The target was a head-tail adaptor protein from Bacillaceae, or possibly one domain of it. The site considered here spanned several strands and their neighbouring loops, and the binder was an antibody Fv.

Target sequence: MNEYPHTIIFQQKTKIPDGSGGFTEDWATFKVVEALVQPLSGSKYFLAQQIQSKINYKIFMDFDSEINFKFRINYNGKILKIDAPIDQGGLEEVLCLLCVSEVSQ

Starting binder: VH: EVQLLESGGGLEQPGGSLRLSCVVSGFTFSDYLMNWVRQAPGKGLEWVAIIFRTGVYSYHADSVKGRFTISRDDSKNTLFLQMNNLRAEDTAVYYCTTNGESYDDEEDRFWGQGTLVTVSS VL: DIVMTQSPLSLPVSPGEPASISCRSTQSPSTKVVSDVDWYLQKPGQSPQLLIYLASDRASGVPDRFSGSGSGTYFTLKISRVEAEDFGVYYCVQDRHIPFTFGQGTKLEIK

Predicted starting complex, target first:
Amino acid sequence: MNEYPHTIIFQQKTKIPDGSGGFTEDWATFKVVEALVQPLSGSKYFLAQQIQSKINYKIFMDFDSEINFKFRINYNGKILKIDAPIDQGGLEEVLCLLCVSEVSQ
Amino acid sequence: EVQLLESGGGLEQPGGSLRLSCVVSGFTFSDYLMNWVRQAPGKGLEWVAIIFRTGVYSYHADSVKGRFTISRDDSKNTLFLQMNNLRAEDTAVYYCTTNGESYDDEEDRFWGQGTLVTVSS
Amino acid sequence: DIVMTQSPLSLPVSPGEPASISCRSTQSPSTKVVSDVDWYLQKPGQSPQLLIYLASDRASGVPDRFSGSGSGTYFTLKISRVEAEDFGVYYCVQDRHIPFTFGQGTKLEIK
């Protein structure tokens, strides 16, 4: 049973030597993870109470203590910023990531 | 040009309450995670609380959990710290800070000048 | 919680001499590619000012006599030649895991 049908890439900002004694900044892959990516669509906003929140994705994965709010996520080219990592139920079994997409870009 | 201006500090008795404010200018406040950090006189720095960009989640140090509440009002570019049931060990200068969590720049570590809270009988 | 332990706590130095301050963590604030450790200088009566972020990157306007290094659980701030404006208290901090934690501070003072 595949509970996590999607692949996400956690990325961290890094400096890469440019060969001339300087650096460029880029996003390096930290970890590739199988996850459940759930968009919070406009229809979810219509069905739910009015929500004043920029959070538009929930991501579920196995708990991983190395993942925190400083990573960005690349999901099939879509960049997601982590607003809150939540240990679901406090049991260190499932991590829920509340994310904000870079919308319209 | 970046300014973080704390206010609301003062003298209070144990068990009392204070509300700190931090008014921000020079950056897009809604893009930043915001923190309170405190420093007791002659002592080191202690992280107190963080509130995330959307304001949905926040975390507090164990030493203040249940007594202090961090909040933000992005329409006023203002960060708050509600401090209830004050204790003598809460005496400190309180700083409003970012921890470099803008969308594009991890170097953005801005600090205010601090506001003094004194708790004594 | 990650405990950050600085050494030494007091560092007397004459201007023109080098200085080295270490910071050790009980858990790694590092990934394979970055370390989430910053260094600050607090001069008397002032707010802390950022010197180094991500263990080794100098903040804008910080002189190149300051350098940071380290990975895993051990981090070092070095000053190649101490100048008069460098005296004050230096703090390391990790901001990878909540609660964020500071070292105790190292007072750099005139010998």
């Amino acid at each position: 049973m595949n509970e996590y049908p999607h692949t996400i890439i956690f990325q961290q900002k890094t400096k890469i030597p440019d060969g001339s004694g300087g650096f460029t900044e880029d996003w390096a892959t930290f970890k590739v993870v199988e996850a459940l990516v759930q968009p919070l669509s406009g229809s979810k906003y219509f069905l739910a109470q009015q929500i004043q929140s920029k959070i538009n994705y929930k991501i579920f994965m196995d708990f991983d203590s190395e993942i925190n709010f400083k990573f960005r996520i690349n999901y099939n080219g879509k960049i997601l910023k982590i607003d809150a990592p939540i240990d679901q139920g406090g049991l260190e079994e499932v991590l829920c990531l509340l994310c904000v997409s870079e919308v319209s870009q | 040009e970046v300014q973080l201006l704390e206010s609301g500090g003062g003298l209070e008795q144990p068990g009392g309450s204070l509300r700190l404010s931090c008014v921000v200018s020079g950056f897009t406040f809604s893009d930043y995670l915001m923190n309170w950090v405190r420093q007791a006189p002659g002592k080191g720095l202690e992280w107190v609380a963080i509130i995330f960009r959307t304001g949905v989640y926040s975390y507090h140090a164990d030493s203040v959990k249940g007594r202090f509440t961090i909040s933000r009002d992005d329409s006023k570019n203002t960060l708050f710290l509600q401090m209830n049931n004050l204790r003598a060990e809460d005496t400190a200068v309180y700083y409003c800070t970012t921890n470099g969590e803008s969308y594009d720049d991890e170097e953005d570590r801005f600090w205010g000048q601090g506001t003094l809270v004194t708790v004594s009988s | 919680d990650i405990v950050m332990t600085q050494s030494p706590l007091s560092l007397p130095v004459s201007p023109g001499e080098p200085a080295s301050i270490s910071c050790r963590s009980t858990q790694s604030p590092s990934t394979k590619v970055v370390s989430d450790v910053d260094w600050y200088l607090q001069k008397p009566g002032q707010s802390p000012q950022l010197l180094i972020y991500l263990a080794s990157d100098r903040a804008s306007g910080v002189p190149d006599r300051f350098s940071g290094s380290g990975s895993g659980t051990y981090f070092t701030l070095k000053i190649s030649r101490v100048e008069a404006e460098d005296f004050g208290v230096y703090y390391c901090v990790q901001d990878r895991h909540i609660p964020f934690t500071f070292g105790q501070g190292t007072k750099l003072e005139i010998k």

All structures and binding effects were predicted by computation, and none was measured experimentally. Numbering ran sequentially along each chain, without an antibody scheme. Binder residues are marked VH or VL, and unmarked residues belong to the target. A script chose the edits, and each mutant was built from and compared with the template, the best design up to that point.

The first mutant carried VL Val33 to Phe, in CDR-L1, and was predicted to bind the target more readily. The starting design could not be placed reliably on the target, so the valine had no contacts to compare. The phenylalanine lay against target Ala28, Thr29 and Phe30, and its broad ring plausibly gave the loop a hydrophobic foothold on that strand. This mutant became the template.

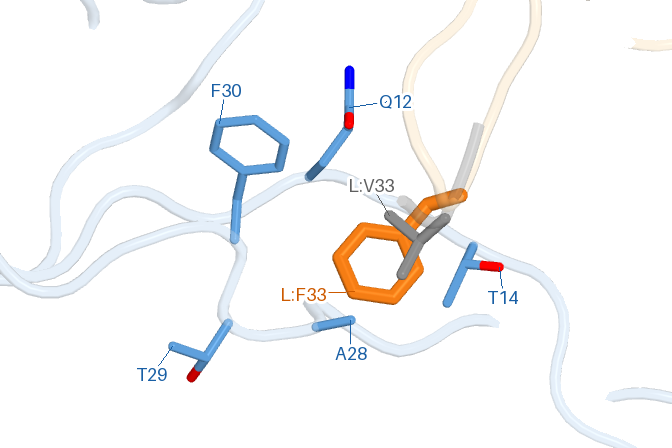
VL Val33 to Phe is shown with target Gln12, Thr14, Ala28, Thr29 and Phe30, with the old side chain gray, the new one orange and the target's residues blue. The close-ups each come from a single predicted structure, whose polar contacts are dashed; only those that persist from model to model count as bonds in the text.

For VL Asp57 to Asn in CDR-L2 with VL Asp95 to Ala in CDR-L3, predicted binding weakened relative to the template. VL Asp57 had formed a salt bridge with target Lys15, while VL Asp95 had held target Lys70 through a salt bridge and a backbone hydrogen bond. With both charges removed, no dependable binding arrangement emerged. Either loss could have been responsible, and neither edit was kept.

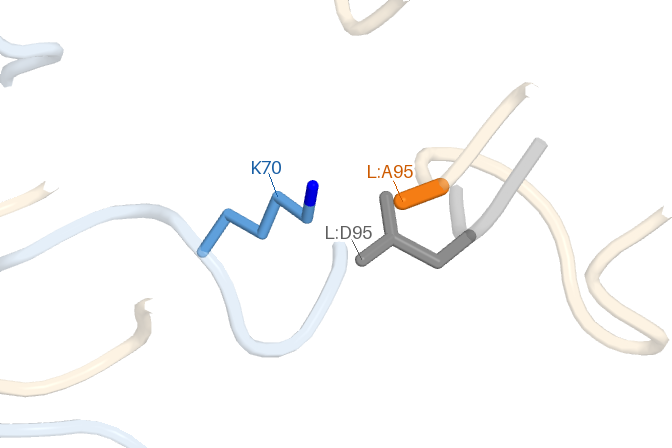
VL Asp95 to Ala is shown with target Lys70.

Modeling suggested that, upon changing VH Arg53 to Thr in CDR-H2 and VL Asp57 to Phe, the binder gained affinity. The arginine had made a salt bridge and a backbone hydrogen bond with target Asp83 and bonded to the backbone of Ile82, whereas the threonine only grazed Lys81 and Asp83. VL Phe57 replaced the salt bridge to Lys15 with packing against Lys15 and Phe23. In CDR-H3, VH Tyr103 lost a backbone hydrogen bond to Lys13 but reached Phe71, and VH Asp104 and VH Glu106 formed salt bridges with Lys13. These gains may have outweighed the lost bonds, although neither edit could be credited alone. Both entered the template.

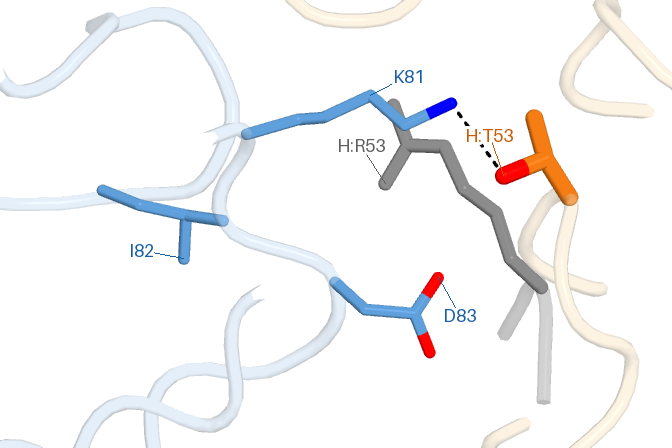
VH Arg53 to Thr is shown with target Lys81, Ile82 and Asp83.

With VH Phe52 to Ser in CDR-H2 and VH Ser102 to Tyr in CDR-H3 introduced, predicted affinity held about steady. VH Phe52 had rested on target Phe69 and Asp83; the serine kept only Asp83, adding a hydrogen bond to it. VH Tyr102 extended its position's contact from Lys81 to Ile82 and Asp83 and also hydrogen-bonded to Asp83, while VL Ile98 left Phe69. New polar contacts seemingly balanced the lost packing, and the template was retained.

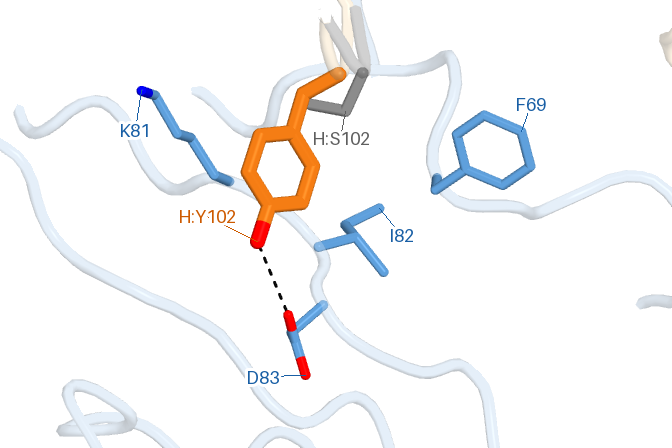
VH Ser102 to Tyr is shown with target Phe69, Lys81, Ile82 and Asp83.

Carrying VH Leu33 to Gln in CDR-H1 and VL Tyr53 to Asn in the framework, the binder was expected to bind less readily. The leucine had packed against target Phe69, which the polar glutamine scarcely touched. The tyrosine had hydrogen-bonded to Lys15, which the shorter asparagine hardly reached. VH Tyr103 also lost Phe71, and VH Glu106 lost its salt bridge to Lys13, though it escaped the like charge of Glu25. Looser contact on both chains probably explained the decline, and the edits were dropped.

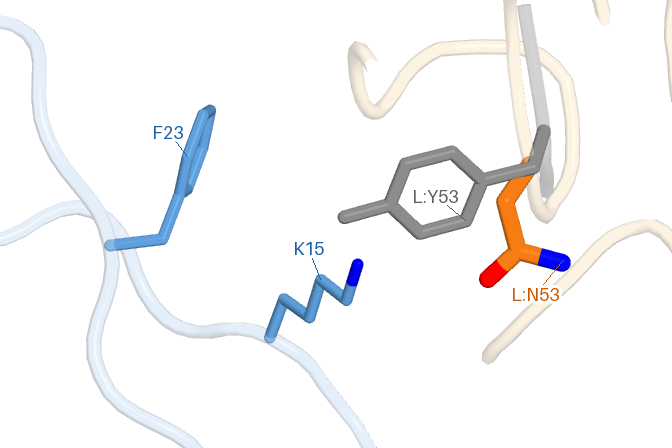
VL Tyr53 to Asn is shown with target Lys15 and Phe23.

For VH Tyr103 to Asp with VL Tyr53 to Asp, computed binding weakened greatly relative to the template. VH Tyr103 had nestled among target Trp27, Phe71, Arg72, Lys81 and Glu102, where a ring could meet both aromatic neighbours and the aliphatic stems of charged ones. The aspartate made no lasting contact there. VL Asp53 formed a salt bridge with Lys15 in place of the hydrogen bond, and VL Val34 met Thr14, but the CDR-H3 salt bridges to Lys13 and Lys15 disappeared. The new ion pair apparently could not compensate, and the mutant was discarded.

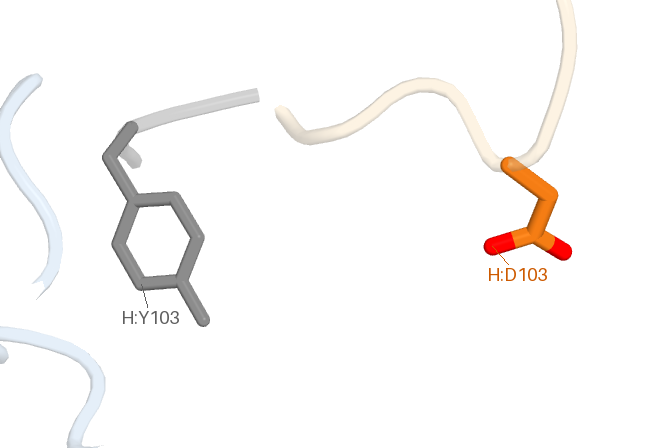
VH Tyr103 to Asp is shown with the old binder superimposed on the new pose.

Modeling suggested that, upon changing VH Leu33 to Ile and VH Tyr57 to Val, the binder roughly retained its affinity. Isoleucine preserved the hydrophobic contact with target Phe69, as glutamine had not. In CDR-H2, the tyrosine had covered Ala84, Ile86 and Leu98, of which the valine kept only Ala84. VH Phe52 gained contact with Ala84 and VH Ser102 bonded to the backbone of Phe69, while VL Ile98 lost Phe69. The reach to Ile86 and Leu98 thus appeared dispensable or replaceable. The template did not change.

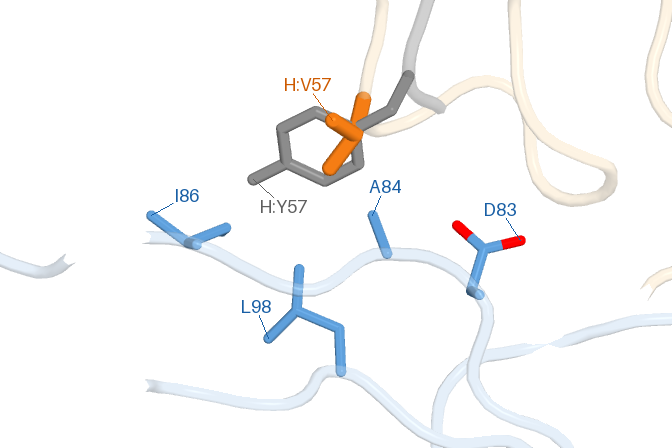
VH Tyr57 to Val is shown with target Asp83, Ala84, Ile86 and Leu98.

With VL Asp36 to Thr in CDR-L1 and VL Arg96 to Tyr in CDR-L3 introduced, modeled affinity fell. The aspartate had lain against target Lys70 in a salt bridge, whereas the neutral threonine only brushed it, and VL Asp95 also lost its backbone hydrogen bond to that lysine. VL Tyr96 kept the arginine's backbone bond to Asn68 and added one to the backbone of Glu66, but gave up Phe71, which VL Thr31 now touched. A weaker hold on Lys70 was a likely cause, though not an isolated one. Neither edit was kept.

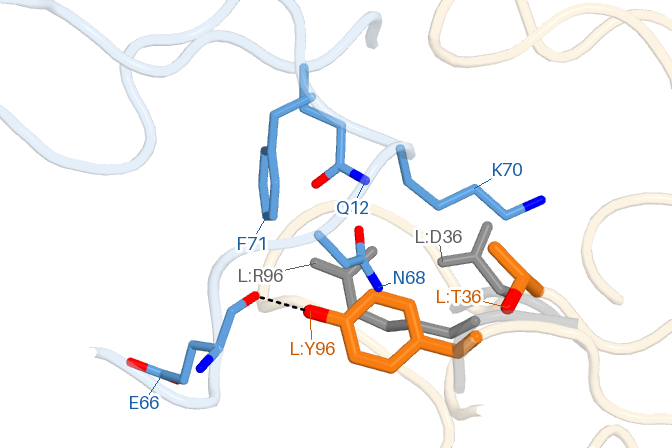
VL Arg96 to Tyr and VL Asp36 to Thr are shown with target Gln12, Glu66, Asn68, Lys70 and Phe71.

Bearing VL Phe33 to Pro together with VL Arg96 to Tyr, the binder was predicted to bind far less readily. The phenylalanine had spanned target Thr14, Ala28, Thr29 and Phe30; proline reached only Thr14, and VL Thr31 lost its packing against Gln12. VL Tyr96 again bonded to Glu66 and Asn68, and this time also leaned on Asn68, Lys70 and Phe71. Because the tyrosine was well engaged, the missing ring or proline's constraint on CDR-L1 seemed the likelier cause. The template stood.

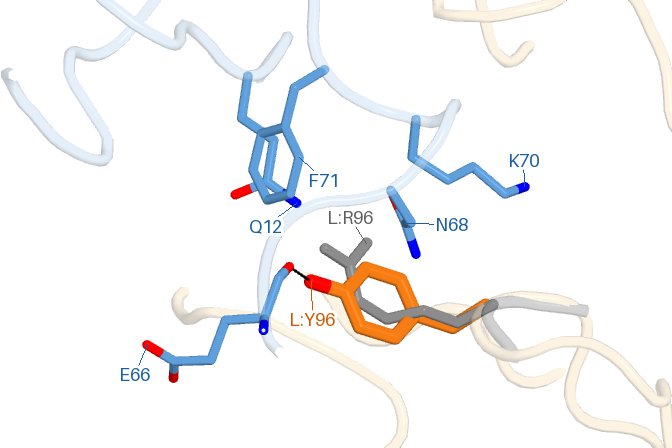
VL Arg96 to Tyr is shown with target Gln12, Glu66, Asn68, Lys70 and Phe71.

For VH Tyr103 to Asp with VL Thr31 to Ser in CDR-L1, predicted binding weakened sharply. Here the aspartate formed a salt bridge with target Lys81, but sat near the like charge of Glu102 and lacked the tyrosine's contacts with Trp27, Phe71 and Arg72. The serine preserved the threonine's hydrogen bond to Gln12 and contact with Phe30, losing only the packing against Gln12. Among other shifts, VH Asp104 lost Lys13 and VH Asp105 approached the acidic Glu25. Exchanging a ring for another acid in CDR-H3 probably did much of the harm, and the mutant was set aside.

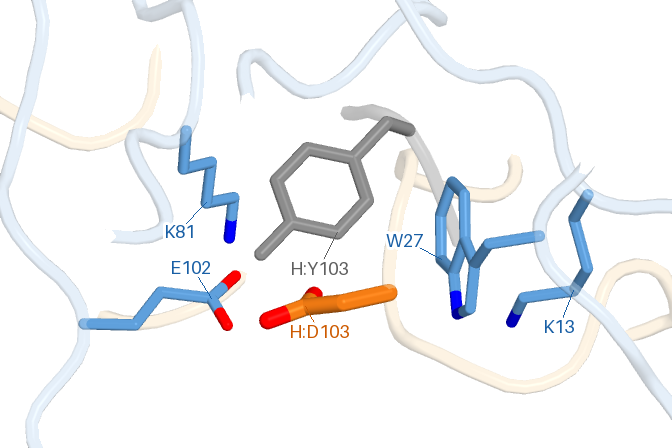
VH Tyr103 to Asp is shown with target Lys13, Trp27, Lys81 and Glu102, the old binder superimposed on the new pose.

Modeling suggested that, upon reverting VL Phe33 to Val and VL Phe57 to Asp, the binder lost much of its affinity. The valine touched only target Gln12, leaving Thr14, Ala28, Thr29 and Phe30. The aspartate regained its salt bridge with Lys15 but lacked the ring's contact with Phe23. Taken together, these positions appeared better served by aromatic surface than by a small side chain and an ion pair. Both phenylalanines stayed in the template.

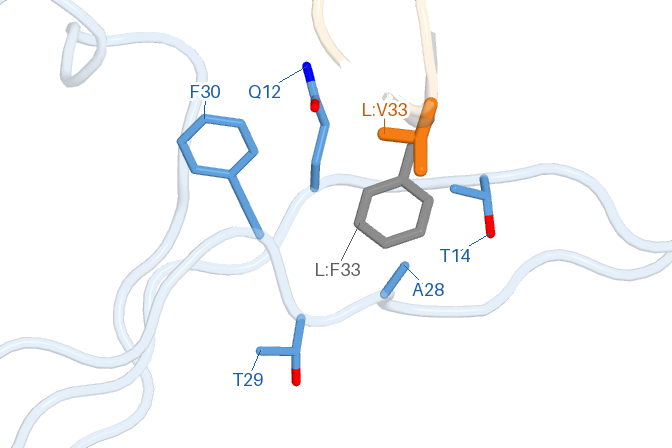
VL Phe33 to Val is shown with target Gln12, Thr14, Ala28, Thr29 and Phe30.

With VH Tyr103 to Val introduced alone, computed affinity fell. Valine kept target Trp27 but no longer reached Phe71, Arg72, Lys81 or Glu102, and added packing of VL Tyr53 against Lys15 did not make up the difference. This single edit isolated the tyrosine's contribution and suggested that a small hydrophobic side chain could not fill its place. It was not adopted.

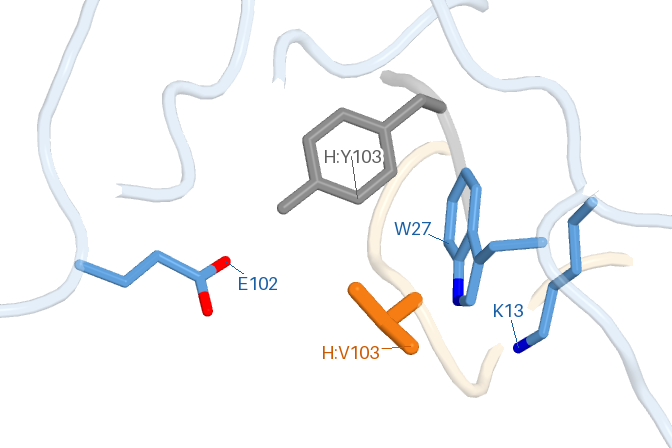
VH Tyr103 to Val is shown with target Lys13, Trp27 and Glu102, the old binder superimposed on the new pose.

Carrying VH Thr54 to Asn in CDR-H2 and VH Tyr103 to Ile, the binder was expected to bind far less readily. The threonine had sat against target Ser53 and Asp83, hydrogen-bonding to Asp83 through both backbone and side chain. The mutant could not be positioned with confidence, so no new contacts were available to explain the result. Disturbing this anchor and the tyrosine's packing together may have been too much, and the template was retained.

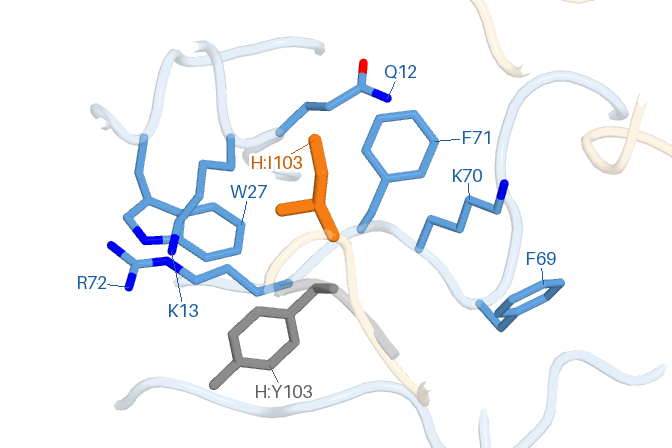
VH Tyr103 to Ile is shown with target Gln12, Lys13, Trp27, Phe69, Lys70, Phe71 and Arg72.

For VH Thr54 to Gly with VL Thr31 to Ser, modeled binding weakened greatly relative to the template. Glycine gave up the threonine's packing and its hydrogen bonds to target Asp83, and merely skimmed Gln52. The serine still bonded to Gln12 but no longer packed against it or Phe30. Loss of the hydroxyl at VH position 54, a more flexible CDR-H2 and the missing methyl at VL position 31 could all have contributed. Both edits were dropped.

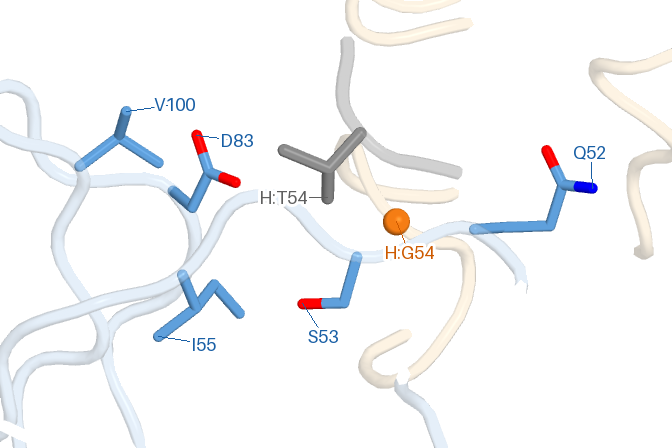
VH Thr54 to Gly is shown with target Gln52, Ser53, Ile55, Asp83 and Val100.

Modeling suggested that, upon changing VL His97 to Tyr in CDR-L3, the binder kept about the same affinity. The histidine had made no persistent contact, and the tyrosine only glanced off target Ser65 and Glu66, while VL Ile98 lost Phe69. A larger ring seemed to offer little at this edge of the interface, and the template remained as it was.

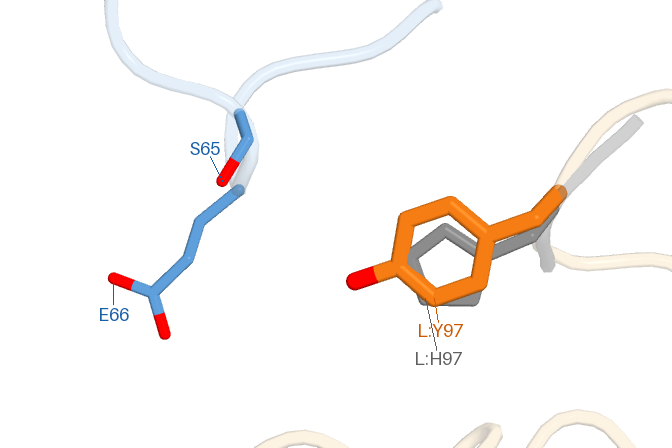
VL His97 to Tyr is shown with target Ser65 and Glu66.

With VH Tyr103 to Ile introduced alone, predicted affinity fell. Isoleucine retained target Trp27, Arg72 and Lys81 but, like valine, missed Phe71 and Glu102. VH Glu106 lost its salt bridge to Lys13, although VH Val56 gained contact with Phe46. An aliphatic side chain apparently could not match the ring. The decline was milder than when VH Thr54 to Asn had accompanied it, implying that the asparagine had carried its own cost. The tyrosine was kept.

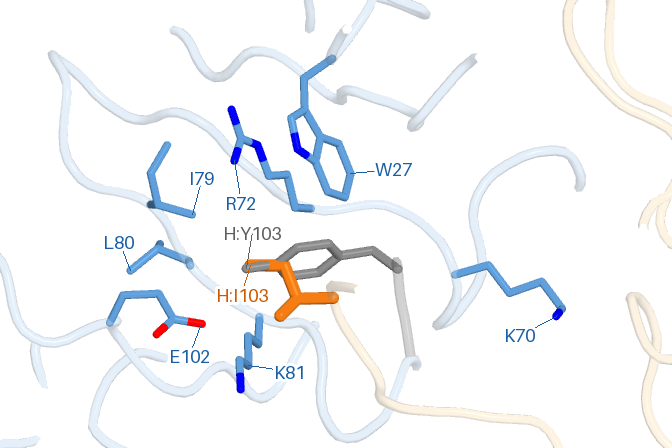
VH Tyr103 to Ile is shown with target Trp27, Lys70, Arg72, Ile79, Leu80, Lys81 and Glu102.

Bearing VH Phe52 to Ser and VH Thr53 to Ala, the binder was predicted to bind more readily. The serine again gave up target Phe69 while touching and hydrogen-bonding to Asp83. The alanine's backbone also bonded to Asp83, which the threonine had only grazed. VH Ser102 bonded to the backbone of Phe69, whereas VH Tyr57 left Ile86 and Leu98 and VL Ile98 left Phe69. Smaller side chains may have let CDR-H2 settle around Asp83. Since the serine had brought no gain alongside VH Tyr102, the benefit could have come from the alanine or from the pairing. Both edits were carried forward.

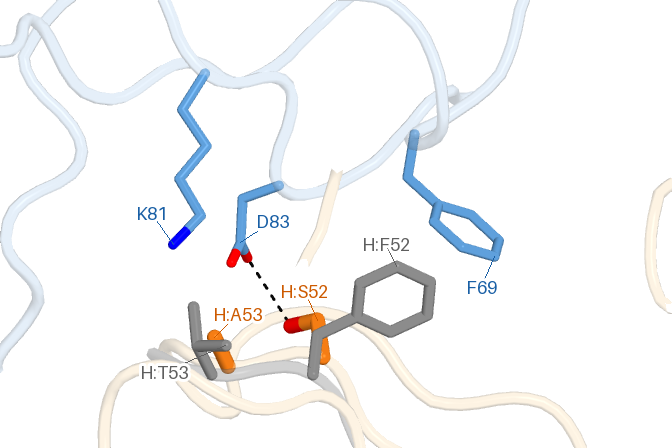
VH Phe52 to Ser and VH Thr53 to Ala are shown with target Phe69, Lys81 and Asp83.

This mutant was the best design overall, differing from the start by VH Phe52 to Ser, VH Arg53 to Ala, VL Val33 to Phe and VL Asp57 to Phe. Its predicted binding was far better than that of the start, and its interface was modeled with moderate confidence.

Final binder: VH: EVQLLESGGGLEQPGGSLRLSCVVSGFTFSDYLMNWVRQAPGKGLEWVAIISATGVYSYHADSVKGRFTISRDDSKNTLFLQMNNLRAEDTAVYYCTTNGESYDDEEDRFWGQGTLVTVSS VL: DIVMTQSPLSLPVSPGEPASISCRSTQSPSTKFVSDVDWYLQKPGQSPQLLIYLASFRASGVPDRFSGSGSGTYFTLKISRVEAEDFGVYYCVQDRHIPFTFGQGTKLEIK

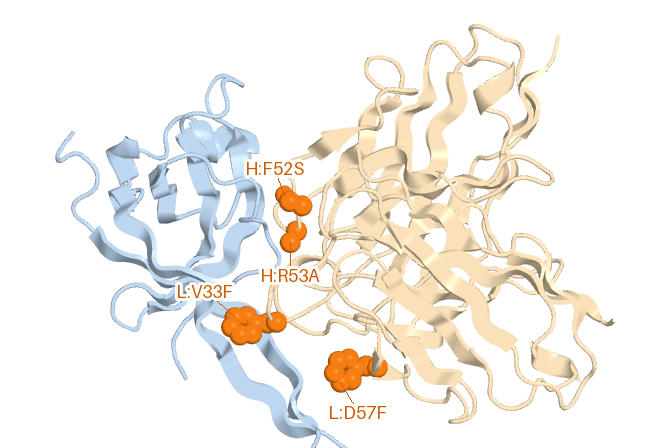
The whole final complex is shown with the target pale blue, the binder pale orange and the side chains that differ from the start as orange spheres.

Overall, the predictions favored aromatic side chains where the target offered surface to cover: VH Tyr103 among Trp27, Phe71, Arg72 and Lys81, VL Phe33 across Ala28, Thr29 and Phe30, and VL Phe57 against Lys15 and Phe23. Around target Asp83 they favored small residues donating side-chain or backbone hydrogen bonds, namely VH Ser52, VH Ala53 and VH Thr54. The preferred designs also kept VL Asp36 and VL Asp95 paired with Lys70, VH Asp104 paired with Lys13, VL Tyr53 bonded to Lys15, VL Thr31 against Gln12 and Phe30, and a hydrophobic residue at VH position 33 on Phe69. Only the rings at VH position 103 and VL position 33 were supported by single edits, so the other preferences were less certain. The predictions argued against an acid or an aliphatic residue at VH position 103, valine or proline at VL position 33, glycine or asparagine at VH position 54, and neutralizing the acids facing target Lys70.